# Substitutions in a minibinder against ribonuclease P protein

The target was the ribonuclease P protein component of *Rhodococcus erythropolis*.

Target sequence: MLPEPSRLRRHADFSVAVRRGRRMGRRDLVVHAFDREQVEALVVTNHGPRFGLIVSKAVGPAVIRHRVARRLRHICADFVGQVSPETDVVIRALPGAATASSAELAKQLRGGLTKMNLLVSVSEEP

Starting binder sequence: VEMEVKDVFREEQGELLIFGIFRAKDGRQYNFTLIVSPNDPEPDVHVLDGPATEEERAEMRRAYEENRERYEELLRRQ

Computed backbone of the complex, before any changes:
Amino acid sequence: MLPEPSRLRRHADFSVAVRRGRRMGRRDLVVHAFDREQVEALVVTNHGPRFGLIVSKAVGPAVIRHRVARRLRHICADFVGQVSPETDVVIRALPGAATASSAELAKQLRGGLTKMNLLVSVSEEP
Amino acid sequence: VEMEVKDVFREEQGELLIFGIFRAKDGRQYNFTLIVSPNDPEPDVHVLDGPATEEERAEMRRAYEENRERYEELLRRQ
Repeated sequence: MLPEPSRLRRHADFSVAVRRGRRMGRRDLVVHAFDREQVEALVVTNHGPRFGLIVSKAVGPAVIRHRVARRLRHICADFVGQVSPETDVVIRALPGAATASSAELAKQLRGGLTKMNLLVSVSEEP
Repeated sequence: VEMEVKDVFREEQGELLIFGIFRAKDGRQYNFTLIVSPNDPEPDVHVLDGPATEEERAEMRRAYEENRERYEELLRRQ
């Protein structure tokens, strides 16, 4: 379950991520990402990255859409600690997401975030 | 009951995204996105900041239906 501080909840923030963010298409997902605060290197608010979902009727009937949305929320929750702070991410499910596994969707999201240079390494202490 | 549309955006895949604030009869405000697919004119209602009742969701759909021309105007003003 995606924690509440990591959810996009305001229409304006959602709209900005979609309209002005970077867009990266994958097989079953489109990833939009917008960096709210690229120059703030030390102090961030306690919010970190935020995620929003677009799962439209193109994906399928309501039961299917709810299942896809739930899967994506769990996947996003795993990425909260790995995504650059102050990044708003909106994920649009494409029709293929209805039959994609959670592993396939996670791999596609990771691929998109990697291409956009938005994954931070949590350096393992060697 | 009021639906204030703040922005309208057509995604590259043809879906219409409508963003705004819905004011319920009890004074609560919800941030929403409506999604309209090219093949289905009935909008899918996403409430971003809390649960809305099914009645409130139906009101958002009706407001969309009654105000389609305004949404086209907003698209042209981008």

All structures and outcomes here were computed, so they are predictions and not measurements.

## Serine for Glu12, proline for Asn31

The first mutant had serine in place of Glu12 and proline in place of Asn31. The binder's Glu12, in a loop, had formed a salt bridge with target Arg23. Asn31, on strand 3, had rested against target Arg9, Arg10 and His11, hydrogen-bonding to the His11 backbone.

Predicted binding dropped far below that of the starting design. No reliable binding pose emerged. Proline may have disrupted the strand, though neither substitution was tested alone.

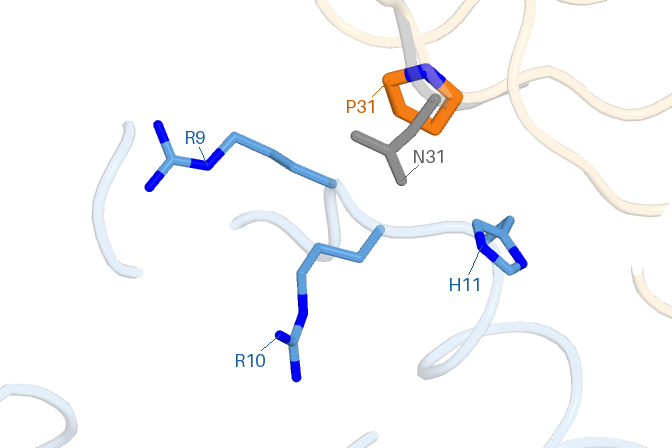
Proline in place of Asn31, with the old side chain gray, the new one orange and target Arg9, Arg10 and His11 blue. Only one of the repeated predictions is pictured each time, with dashes for its possible hydrogen bonds; the discussion ignores those that don't recur across predictions.

## Arginine for Gln13, leucine for Asp44

The binder received arginine in place of Gln13, a loop residue touching target Arg92, and leucine in place of Asp44, which had contacted target Lys57 and paired with Arg65 from strand 4.

Against the starting design, this pair likely lost heavily on binding. The mutant could not be placed with confidence. Both substitutions made the binder less negative, which probably suited this basic surface poorly.

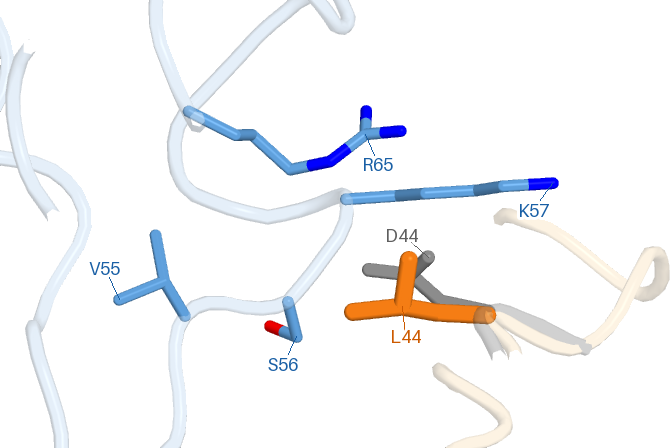
Leucine in place of Asp44, laid onto the earlier design's pose, with target Val55, Ser56, Lys57 and Arg65.

## Asparagine for Gly20

On strand 2, asparagine stood in place of Gly20, which had only grazed target His11.

The result was a steep decline in predicted binding from the starting design. The complex had no dependable pose. Since glycine offered so little contact, the added side chain may have crowded the binder's own fold.

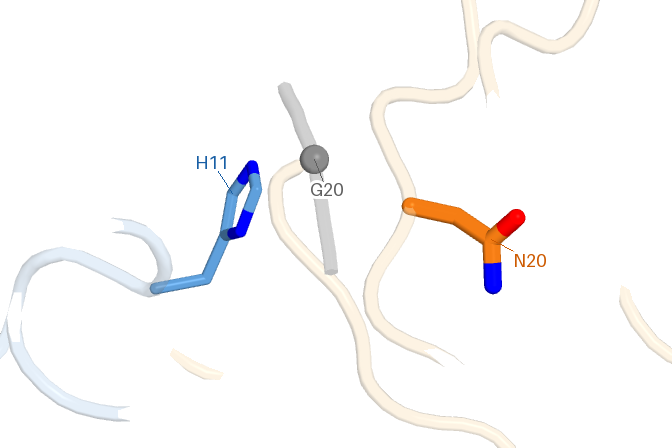
Asparagine in place of Gly20, beside target His11.

## Aspartate for Glu11

Strand 1 took aspartate in place of Glu11. The glutamate had hydrogen-bonded to target His32 and lain against target Arg92 in a salt bridge.

This substitution seemed to help modelled binding, and the mutant became the best design so far. Asp11 kept only the salt bridge. Hydrogen bonds from binder Val8 to target Arg19 and from binder His46 to target Val55 also disappeared. A shorter acid may have paired with Arg92 at less cost in flexibility, but the contacts did not explain the gain.

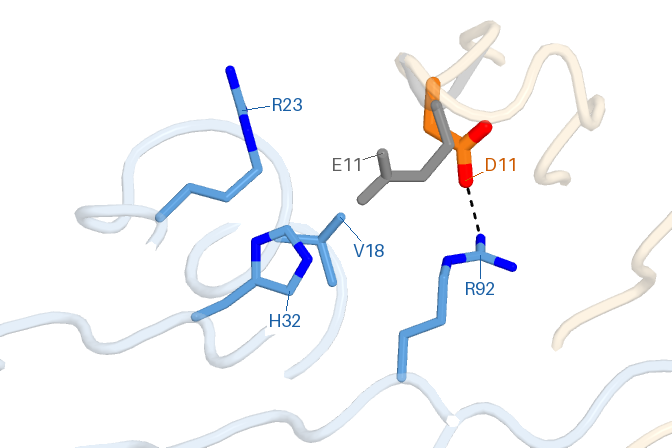
Aspartate in place of Glu11, with target Val18, Arg23, His32 and Arg92.

## Asparagine for Phe19 and Ile35

This mutant carried asparagine in place of both Phe19 and Ile35. From binder strand 2, Phe19 had leaned on target Phe14 and Ser15, while Ile35 on strand 3 had met target Ser56.

Relative to the best design so far, the pair was predicted to hinder binding severely. Asn19 hydrogen-bonded to Ser15, and Asn35 merely brushed target Ile54. Binder Glu15 and Asp40 lost their respective bonds to target Ser56 and Lys57. One new hydrogen bond apparently could not replace these links and two nonpolar side chains.

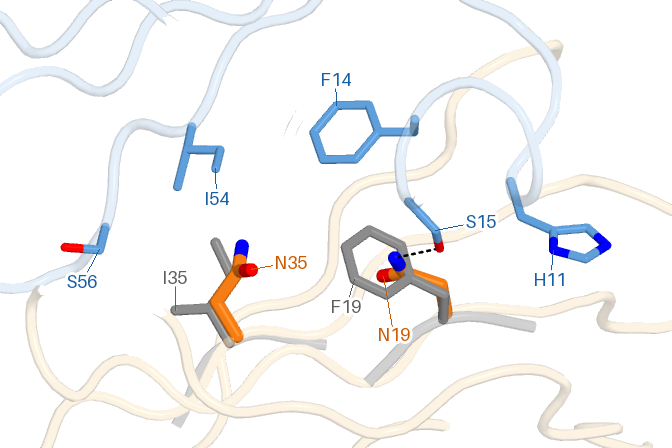
Asparagines in place of Phe19 and Ile35, with target His11, Phe14, Ser15, Ile54 and Ser56.

## Tyrosine for Glu12, glutamine for Ser37

The binder's loops received tyrosine in place of Glu12, the partner of target Arg23, and glutamine in place of Ser37, which had skimmed target Ser56, Lys57 and Ala58.

The mutant was predicted to be a worse binder than the best design so far. Tyr12 lay against target Arg23 and Val30 without a salt bridge, and Gln37 stayed peripheral. Binder Gln13, Glu15 and Asp44 each lost a contact too, so the cost may have been spread across the interface.

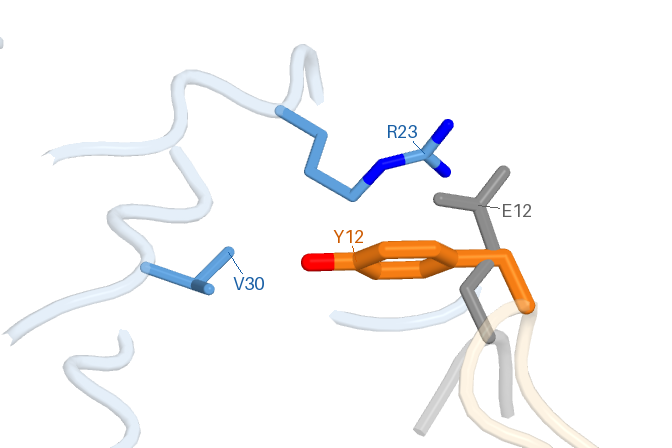
Tyrosine in place of Glu12, with target Arg23 and Val30.

## Methionine for Val8, asparagine for Asp26

Methionine was tried in place of Val8, along with asparagine in place of Asp26. Val8, on binder strand 1, had scarcely reached target Arg19, and Asp26, in a loop, had made no lasting target contact.

Computed binding rose above that of the best design so far, and both substitutions were carried forward. Met8 hydrogen-bonded through its backbone to Arg19, while Asn26 remained unengaged. Methionine may have settled the strand favorably, but its share of the gain was not isolated.

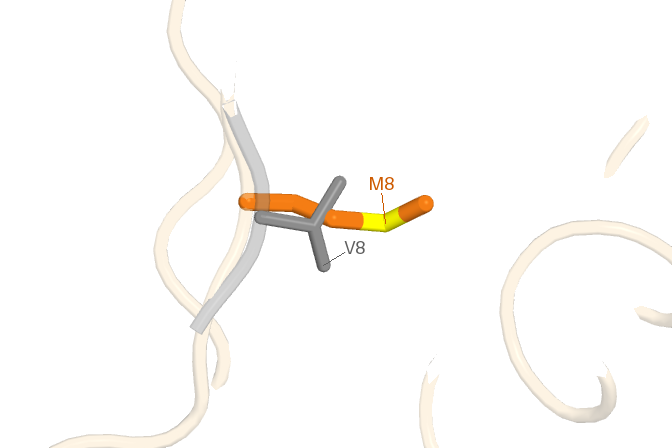
Methionine in place of Val8, with no target residue near enough to draw.

## Glutamine for Glu15, serine for Asn31

Glutamine went in place of Glu15, a strand 2 residue bonded to target Ser56 and Arg92. Serine went in place of Asn31, which had lain along target Arg9 to His11.

Against the best design so far, this mutant likely tied on binding and was not kept. Gln15 hydrogen-bonded to Arg92 where there had been a salt bridge, and Ser31 preserved the bond to the His11 backbone. Other contacts came and went, but these polar replacements seemed adequate together.

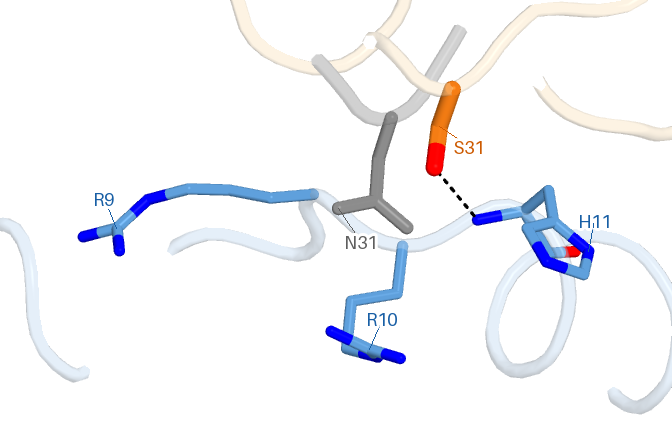
Serine in place of Asn31, with target Arg9, Arg10 and His11.

## Glutamate for Asp49

A binder loop took glutamate in place of Asp49, which had touched target Arg9 and hydrogen-bonded to it through its own backbone.

Predicted binding declined sharply from the best design so far. Glu49 still touched Arg9, but the hydrogen bond was gone. With charge unchanged, the extra methylene probably disturbed the loop's geometry.

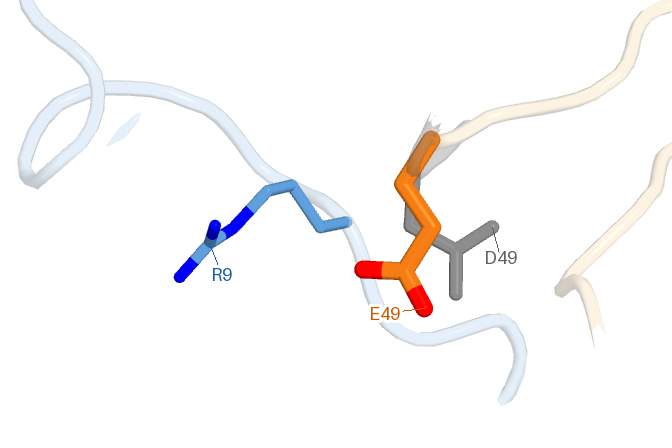
Glutamate in place of Asp49, beside target Arg9.

## Tyrosine for Phe9

Strand 1 carried tyrosine in place of Phe9, whose ring had rested on target Val18 and Arg19.

This seemed to hurt modelled binding badly compared with the best design so far. Tyr9 kept both neighbors, and binder Ile35 gained contact with target Ile54, so the contacts left the loss unexplained. Partial burial of the hydroxyl was one possible cause.

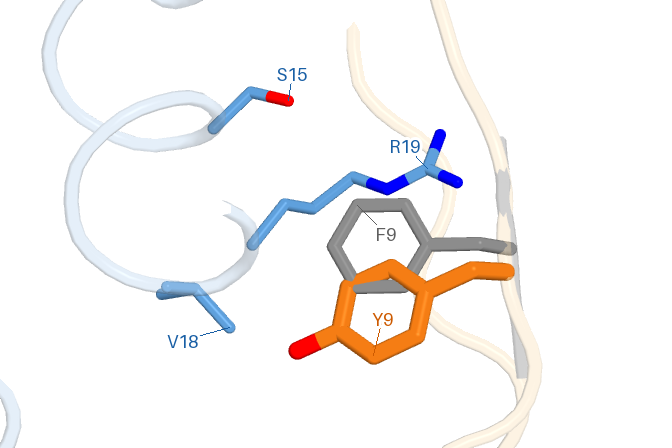
Tyrosine in place of Phe9, with target Ser15, Val18 and Arg19.

## Alanine for Thr33

On strand 3, alanine stood in place of Thr33, which had made glancing contact with target Phe14.

For this binder, alanine was predicted to help binding, and the mutant replaced the best design so far. Ala33 had no persistent target contact. Binder Ile35 now met target Ile54, Gln13 took over target Arg23 from Glu12 with a hydrogen bond, and Asp11 lost its bridge to target Arg92. The smaller side chain may have let the sheet seat more comfortably.

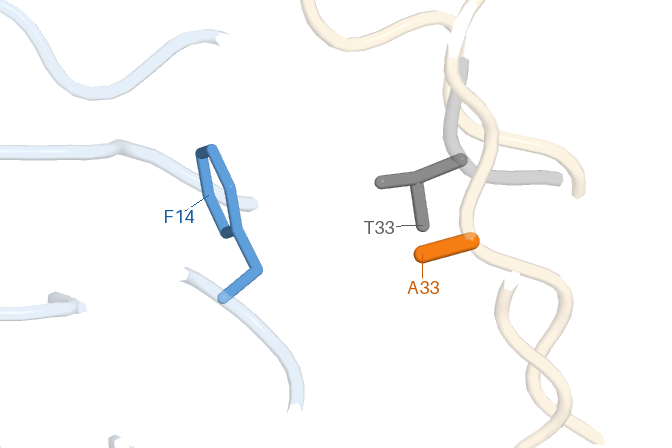
Alanine in place of Thr33, near target Phe14.

## Glutamine for Asp7

Strand 1 received glutamine in place of Asp7, which had hydrogen-bonded to target Ser15 and formed a salt bridge with target Arg19.

The mutant was computed to be about as good a binder as the best design so far, which stayed unchanged. Gln7 touched Ser15 and hydrogen-bonded to target His11, perhaps offsetting the missing salt bridge.

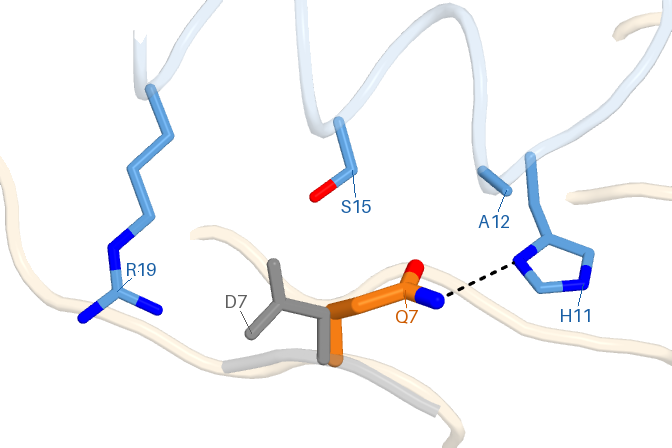
Glutamine in place of Asp7, with target His11, Ala12, Ser15 and Arg19.

## Valine for Gly20

Valine was tried in place of Gly20, the strand 2 residue in faint contact with target His11.

Modelled binding dropped far below that of the best design so far. Val20 made no stable target contact. Binder Gln13 and Ile35 lost their partners, although Asp7, Asp11 and Glu12 regained contacts. Valine normally suits strands, so this result, together with the asparagine one, suggested too little room for a side chain.

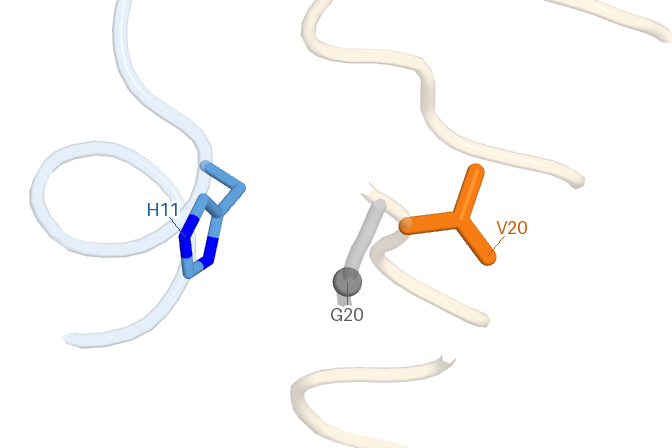
Valine in place of Gly20, near target His11.

## Valine for His46

Strand 4 took valine in place of His46, which had lain against target Ile54 and Val55.

Against the best design so far, valine likely lost on binding by a wide margin. Val46 only grazed target Leu53 and Val55, and binder Ile35 left Ile54. The short, branched side chain probably lacked the ring's reach.

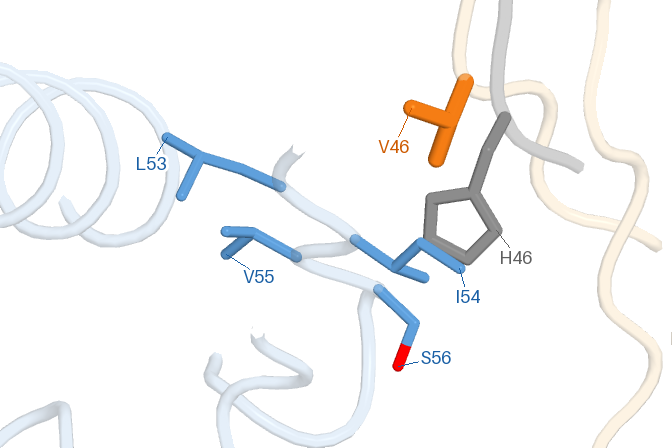
Valine in place of His46, with target Leu53, Ile54, Val55 and Ser56.

## Tyrosine for Leu48

This mutant had tyrosine in place of Leu48, a loop residue nestled against target His11 and Phe14.

The substitution brought a large decline in predicted binding from the best design so far. Tyr48 kept Phe14 but exchanged His11 for target Arg9, while binder His46 lost target Ile54. The bulkier, more polar ring may have displaced the neighboring packing.

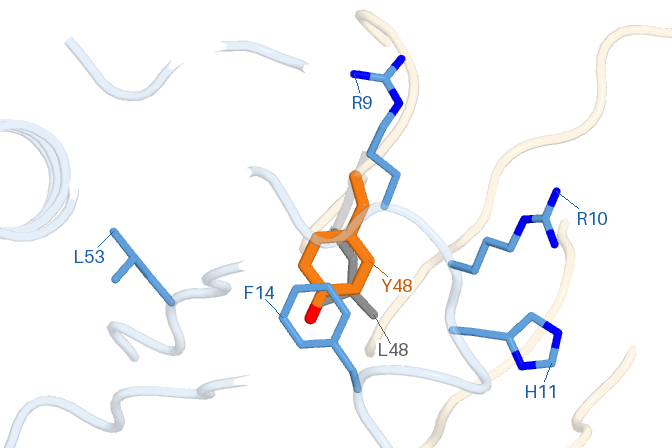
Tyrosine in place of Leu48, with target Arg9, Arg10, His11, Phe14 and Leu53.

## Leucine for Asp7, histidine for Leu48

The binder received leucine in place of Asp7, the partner of target Ser15 and Arg19, and histidine in place of Leu48, the neighbor of target His11 and Phe14.

Together they seemed to hurt predicted binding greatly relative to the best design so far. No trustworthy arrangement of the complex was found. Lost hydrogen bonding at position 7, a polar ring at position 48, or both could have been responsible.

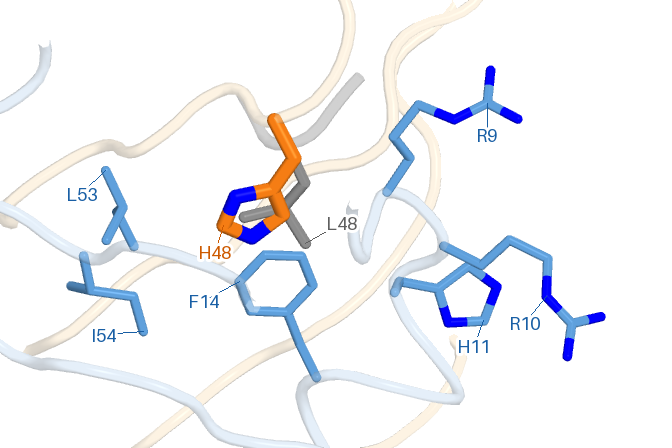
Histidine in place of Leu48, with target Arg9, Arg10, His11, Phe14, Leu53 and Ile54.

## The resulting design

The best design overall carried Asp11, Met8, Asn26 and Ala33. It was predicted to bind far better than the starting design, with a confidently modelled interface.

Final binder sequence: VEMEVKDMFRDEQGELLIFGIFRAKNGRQYNFALIVSPNDPEPDVHVLDGPATEEERAEMRRAYEENRERYEELLRRQ

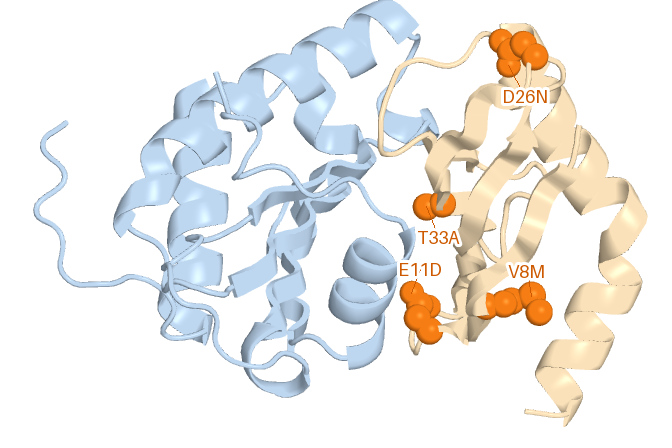
The whole final complex, with the target pale blue, the binder pale orange and the side chains that differ from the start as orange spheres.

## What this target wants from a binder

The predictions favored closely fitted, largely nonpolar packing. Binder Phe9 lay on target Val18 and Arg19, Phe19 and Leu48 shared target Phe14, and Ile35 and the His46 ring met target Ile54. Small residues were preferred beside these contacts, with glycine at binder position 20 and alanine at 33.

Acidic and polar binder residues complemented the basic target. Asp7 paired with target Arg19, Glu15 with target Arg92, and Asp40 and Glu42 with target Lys57. Hydrogen bonds joined Gln13 to target Arg23, Asn31 and Asp44 to the target backbone, and the Met8 and Asp49 backbones to target Arg19 and Arg9, respectively. Aspartate was favored over glutamate at positions 11 and 49. Glutamine was tolerated at 7, as was glutamine at 15 together with serine at 31.

The predictions argued against larger residues at binder position 20, tyrosine at 9 or 48, and valine at 46. On the less direct evidence of paired substitutions, they also disfavored proline in strand 3, arginine at 13 combined with leucine at 44, and small polar residues in place of Phe19 and Ile35.